The binder, a helical protein of 91 residues, covered a surface of helices and loops on bacterial 2-C-methyl-D-erythritol 2,4-cyclodiphosphate synthase, where aromatic and aliphatic side chains lay among charged ones.

Target sequence: MPERRKKSKNNKPRRSSVSSSSSAKALKLRWVVGLGYDVHRLVKGRRLVLGGVEIPSNVGGLYGHSDADVLCHAVADACLGAFGLGDIGEHFPPSQPKWKNISSLLLLDWVRVAVEKKKGKIMHIDSTIIAQEPKIAPYRMRMKAQIAAALRLPPERVSVKATTPETLGALGRREGIAAMAVALGQY

Starting binder sequence: MDFLEFYYTILRARNREQVEEAVEEILSQDLEAWVDFLKYAINEVKEALSNMYADKDKKDEMLKFMIYRYEIYLEYLKYALELVEEKYAEQ

A model of the two together, with the target as the first chain:
Amino acid sequence: MPERRKKSKNNKPRRSSVSSSSSAKALKLRWVVGLGYDVHRLVKGRRLVLGGVEIPSNVGGLYGHSDADVLCHAVADACLGAFGLGDIGEHFPPSQPKWKNISSLLLLDWVRVAVEKKKGKIMHIDSTIIAQEPKIAPYRMRMKAQIAAALRLPPERVSVKATTPETLGALGRREGIAAMAVALGQY
Amino acid sequence: MDFLEFYYTILRARNREQVEEAVEEILSQDLEAWVDFLKYAINEVKEALSNMYADKDKKDEMLKFMIYRYEIYLEYLKYALELVEEKYAEQ
Repeated sequence: MPERRKKSKNNKPRRSSVSSSSSAKALKLRWVVGLGYDVHRLVKGRRLVLGGVEIPSNVGGLYGHSDADVLCHAVADACLGAFGLGDIGEHFPPSQPKWKNISSLLLLDWVRVAVEKKKGKIMHIDSTIIAQEPKIAPYRMRMKAQIAAALRLPPERVSVKATTPETLGALGRREGIAAMAVALGQY
Repeated sequence: MDFLEFYYTILRARNREQVEEAVEEILSQDLEAWVDFLKYAINEVKEALSNMYADKDKKDEMLKFMIYRYEIYLEYLKYALELVEEKYAEQ
């Protein structure tokens, strides 16, 4: 956590709140953006978890080494990418047994800390789930809340959208679910 | 508050007081179900830790960080279970 400076009670002259200091800080701000995309195969007999929310599914759940939460992975990649930290697979190679059963929301917690160590701040997340089934819309607000909590963002700075692939291609044949995310960050 | 929401609330807790606050919100619910859930959650965290402990790369800063975080999470889940079990035993 960044340490907050306590306000002084002493008789020092008060600093003017007028613009000049704020303008200097704004000129030093650096905005960064990252993109994430992930896709996982649907398989029978697994639970479907998206954005930290378990969703009832008659098409199975996502295959992967962990909970296979494709939305959280896309968000993680977007955040890491924004700060030049690569992607989640670089930091948590799926081939390594030590990362088996790692919760994807805890991976997001790590991403937040990694960004903070770089003196960065995640400012906004926009995301889209691409799924033919099940219906995602009833769960979007809970996904938004889980992702915001993991990244320590106000919920209004996280957007979770959903669309179908319109029965087209592998996603339309219910062979997998994909997600994409964009992260806005600041130094 | 449902099981998954509670689980993530505990895992984000910064101190024992926040664990106690989260537990207070569920004490009026089915405590037997909550005991079962908490035992399951503890086992999941133990399995993740076991996988991480088996890796001997002491220079891996990522591994050190995740072990540290998961050990705290395990402590808090065990504390939550203790509180819920005490209340359940009173019923």

All structures were modelled, and every effect on binding was predicted from them rather than measured. Each mutant was compared with its parent, the best design up to that point, and changes were discarded unless stated otherwise.

## Mutant 1: R69K

Carrying R69K, the binder was predicted to hold the target about as well as the parent did. Lysine, on helix 4, preserved the arginine's salt bridge to target D109, suggesting that either positive side chain could serve.

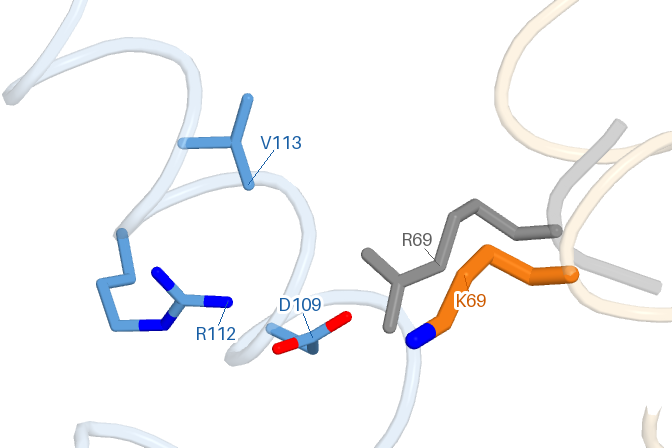
R69K, with the old side chain in gray, the new one in orange, and target D109, R112 and V113 in blue. Dashes in these pictures mark polar contacts in a single prediction; the text counts only contacts that most of the models share.

## Mutant 2: E5G+D60L

For E5G+D60L, the prediction was a severe impairment. In the parent, E5 on helix 1 grazed target Q146, and loop residue D60 formed a salt bridge with target K98. The mutant could not be placed reliably on the target. Either the lost charge pair or a helix loosened by glycine may have been responsible.

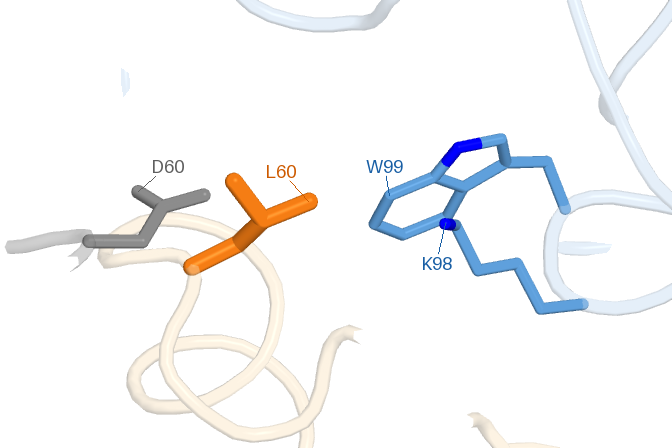
D60L with target K98 and W99.

## Mutant 3: L11A

Relative to the parent, L11A strengthened the predicted interaction and was carried forward. The leucine on helix 1 had rested against target L106, which alanine scarcely reached. Reduced contact did not itself explain the gain, although the larger side chain may have crowded this spot.

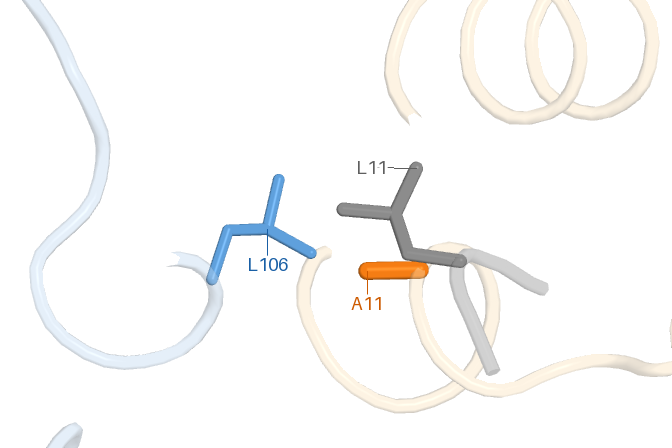
L11A with target L106.

## Mutant 4: R12L+A48S

With R12L+A48S, the binder was expected to bind more strongly than the parent, and both changes were kept. On helix 1, arginine had hydrogen-bonded to target Q146 and touched A149, whereas leucine lay against target A149 and A150, a plausible nonpolar match. Position 48 on helix 3 stayed at the fringe, near target K100 and N101. Neither change could be credited alone.

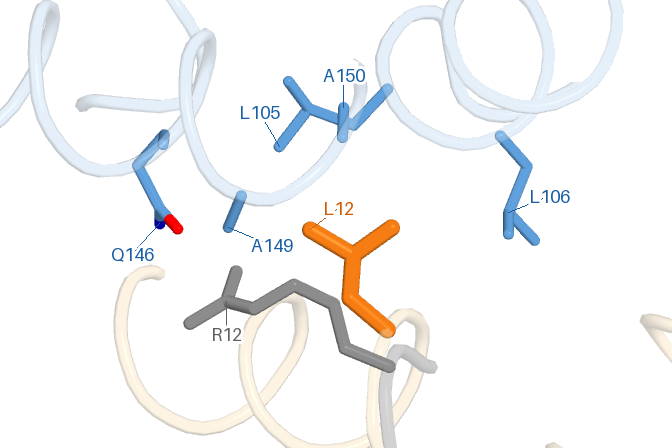
R12L with target L105, L106, Q146, A149 and A150.

## Mutant 5: L12G+L63G

L12G+L63G amounted to a large predicted loss. Binder position 12 lost hold of target A149 and A150, while position 63 on helix 4, formerly against target K98 and W99, only brushed W99. Glycine removes packing surface and destabilizes helices, so either site could have contributed.

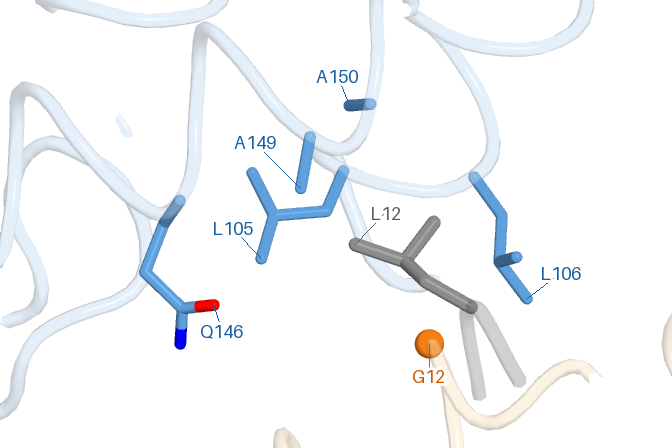
L12G with target L105, L106, Q146, A149 and A150.

## Mutant 6: N51Y

Compared with the parent, N51Y left modelled binding essentially unchanged. The asparagine on helix 3 had only skimmed target P97, K98 and K100. Tyrosine packed against them and hydrogen-bonded to K100, but contacts with flexible lysines at this edge may have been worth little.

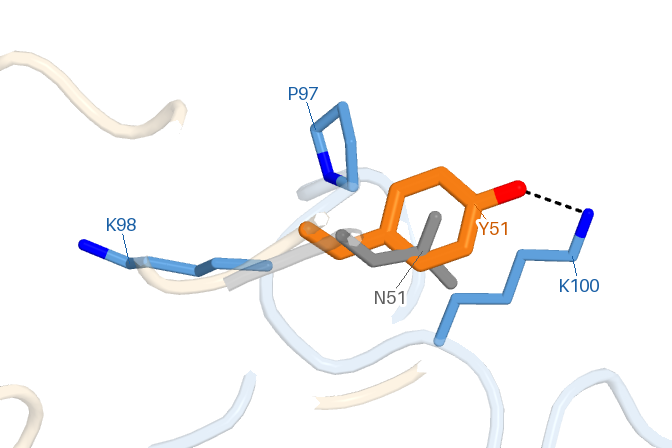
N51Y with target P97, K98 and K100.

## Mutant 7: L4F

The binder carrying L4F formed a stronger predicted interaction and became the parent. Leucine, early in helix 1, had contacted target V49 and E54; phenylalanine contacted target R47 and E54. An aromatic ring can pair favorably with arginine, which may have helped. Elsewhere, binder Y8 gained packing with target V49 but lost a hydrogen bond to target D67.

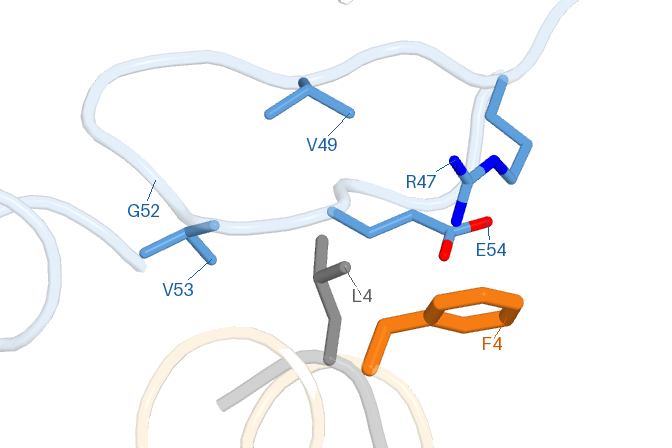
L4F with target R47, V49, G52, V53 and E54.

## Mutant 8: F4R

F4R was computed to be roughly neutral. Arginine still lay along target R47 and E54 and added a salt bridge to E54. Repulsion from the nearby target R47 may have offset that attraction.

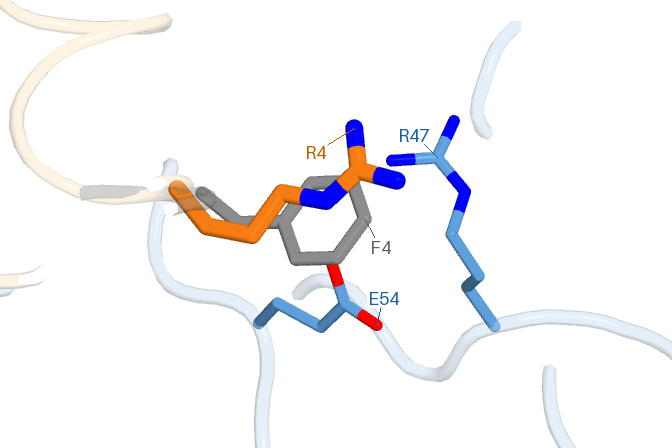
F4R with target R47 and E54.

## Mutant 9: R14W+R69W

Relative to the parent, R14W+R69W made the predicted interaction much weaker. In a binder loop, W14 packed against target R152, replacing a close approach of like charges. Binder position 69 gave up its packing on target L106 and its salt bridge to D109, meeting target R4 instead. The lost bridge was a plausible cause, but the changes were not separated.

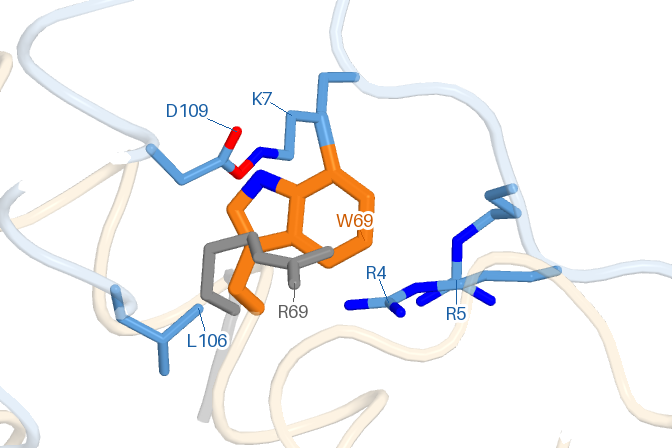
R69W with target R4, R5, K7, L106 and D109.

## Mutant 10: N51V

Carrying N51V, the binder was predicted to bind less strongly than the parent. Valine kept the asparagine's contact with target K98 and added P97, while binder M52 lost its contact with K98. The contacts gave no clear explanation; since tyrosine had been tolerated, valine's β-branching may have suited helix 3 poorly.

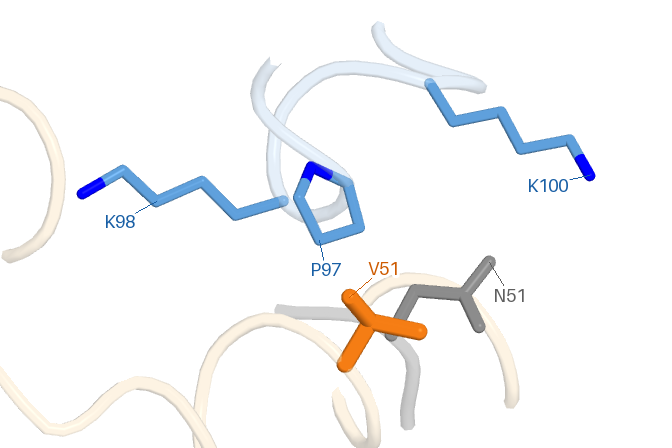
N51V with target P97, K98 and K100.

## Mutant 11: D55A

For D55A, the prediction was little net effect. This loop position lost its salt bridge to target K98 but still packed against it, and binder M52 gained contact with target W99. The bridge appeared dispensable, perhaps because binder D60 remained available to the same lysine.

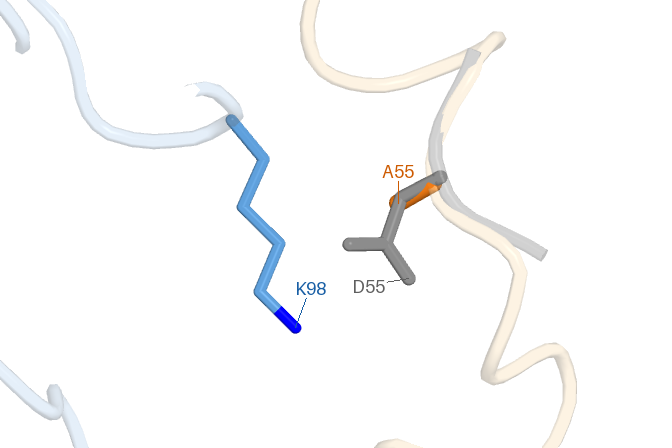
D55A with target K98.

## Mutant 12: L12I

Compared with the parent, L12I strengthened modelled binding and was retained. Isoleucine kept the leucine's contacts with target L105, A149 and A150 and also reached Q146. Binder T9 gained a hydrogen bond to that glutamine, while binder Y8 left target L105. The two isomers are similarly nonpolar, so shape probably made the difference.

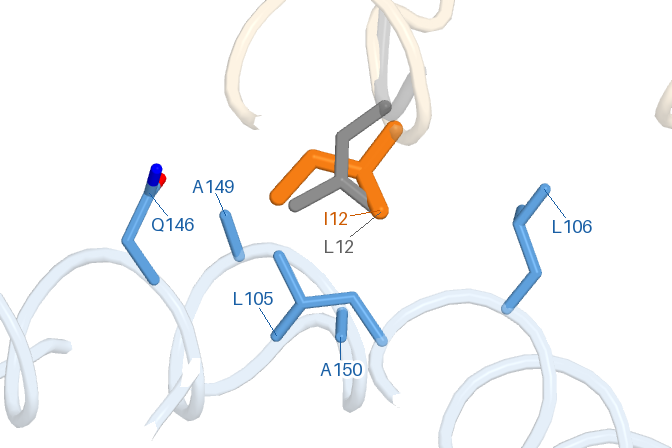
L12I with target L105, L106, Q146, A149 and A150.

## Mutant 13: F4L

With F4L, the binder formed a weaker predicted interaction than the parent. Leucine kept contact with target E54 but not R47. Phenylalanine and arginine had both spanned this pair, suggesting that reaching R47 mattered more than aromaticity.

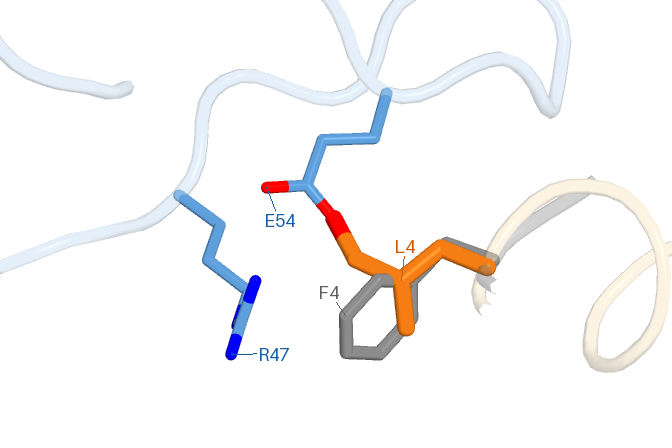
F4L with target R47 and E54.

## Mutant 14: A11M+R69V

A11M+R69V was computed to be a severe impairment. In the parent, both positions touched target L106, and binder R69 paired with target D109. No dependable arrangement of the mutant complex emerged. Methionine may have restored crowding at position 11, and valine could not form a salt bridge, but their shares of the loss remained unknown.

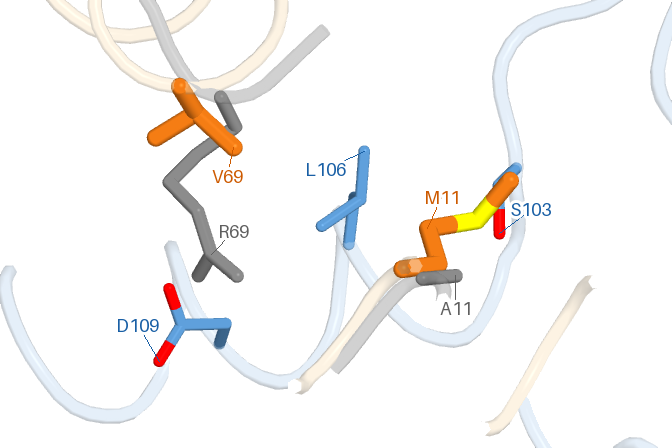
A11M+R69V with target S103, L106 and D109.

## Mutant 15: Y70Q

Relative to the parent, Y70Q greatly weakened predicted binding. Glutamine, on helix 4, still touched target I102 and L106 but lacked the tyrosine's hydrogen bond to the backbone of target S103. Binder T9, A11 and I12 also lost contacts. Either the missing bond or the loss of a broad ring against nonpolar residues could have accounted for this.

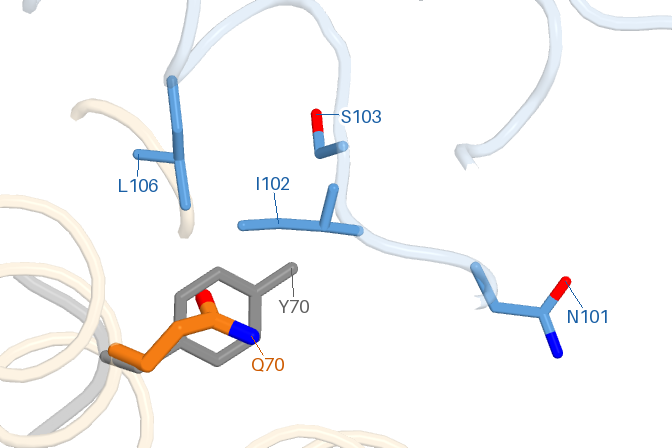
Y70Q with target N101, I102, S103 and L106.

## Mutant 16: Y70F

Carrying Y70F, the binder roughly matched the parent in predicted strength. Phenylalanine also lacked the bond to target S103, yet kept a ring against target I102 and L106. Although helix 1 contacts shifted too, the contrast with glutamine suggested that the ring mattered more than the hydroxyl.

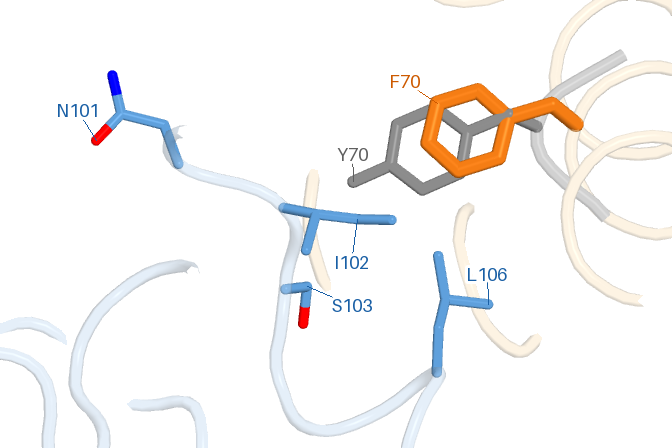
Y70F with target N101, I102, S103 and L106.

## Mutant 17: M66Q

M66Q brought a large predicted loss. The methionine on helix 4 had nestled among target W99, I102, L106 and L107. Glutamine kept the first two contacts and hydrogen-bonded to the L106 backbone, but no longer packed against either leucine. The bond probably did not repay the cost of placing an amide in so hydrophobic a site.

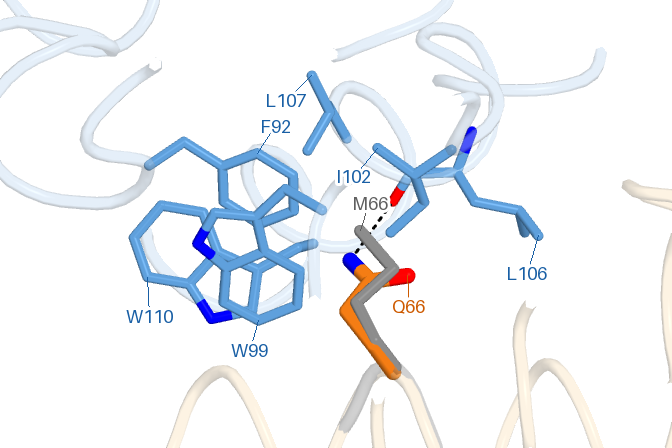
M66Q with target F92, W99, I102, L106, L107 and W110.

## Mutant 18: D2M+F4L

Compared with the parent, D2M+F4L made the predicted interaction stronger, and both changes were kept. In the binder's N-terminal loop, position 2 exchanged a salt bridge with target R142 for packing against target E54 and P56. Binder L4 retained the phenylalanine's contacts with target R47 and E54 and added V49, and the backbones of binder F3 and L4 hydrogen-bonded to target E54. Because F4L alone had impaired the same parent, the gain pointed to D2M, which may have reseated the N-terminus in a way that suited leucine.

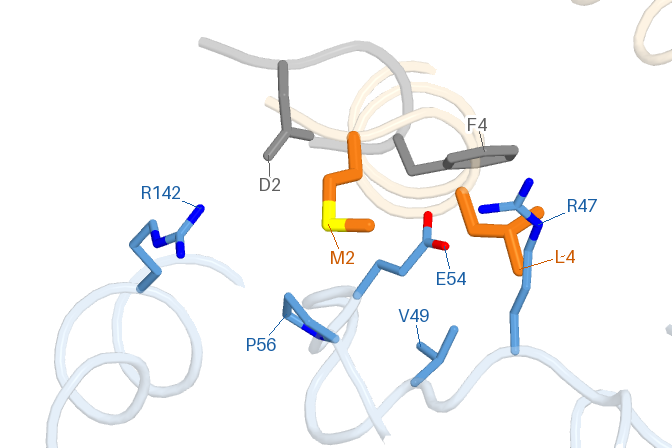
D2M+F4L with target R47, V49, E54, P56 and R142.

## The best design and the target's preferences

Mutant 18 was the best design overall, differing from the start by D2M+L11A+R12I+A48S. Its interface was modelled with confidence, and its predicted binding was far better than that of the starting binder.

Final binder sequence: MMFLEFYYTIAIARNREQVEEAVEEILSQDLEAWVDFLKYAINEVKESLSNMYADKDKKDEMLKFMIYRYEIYLEYLKYALELVEEKYAEQ

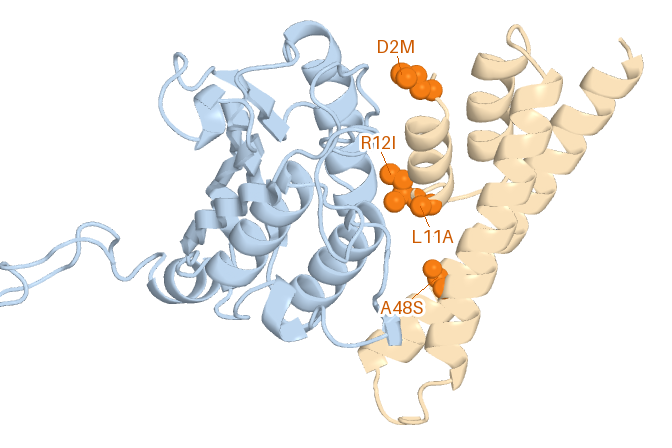
The final complex, with the target in pale blue, the binder in pale orange and the side chains that differ from the start as orange spheres.

The predictions favored a hydrophobic face on binder helix 4, with methionine at 66 against target F92, W99, L106 and L107, and tyrosine or phenylalanine at 70 over target I102 and L106. Binder M62, L63 and F65 extended this face, though none was tested alone. Beside it, arginine or lysine at 69 paired with target D109.

On helix 1, the predictions favored a small residue at 11, facing target L106, and isoleucine over leucine at 12, facing target A149 and A150. Position 4 did best when it spanned target R47 and E54, whether as phenylalanine, as arginine or, best of all, as leucine accompanied by methionine at 2. Near target K98, the charge of binder D55 was dispensable and tyrosine at 51 added nothing.

The predictions disfavored glutamine at 66 or 70 and valine at 51. Paired changes also argued, less directly, against glycine in the interface helices and against removing the charges at binder positions 60 and 69.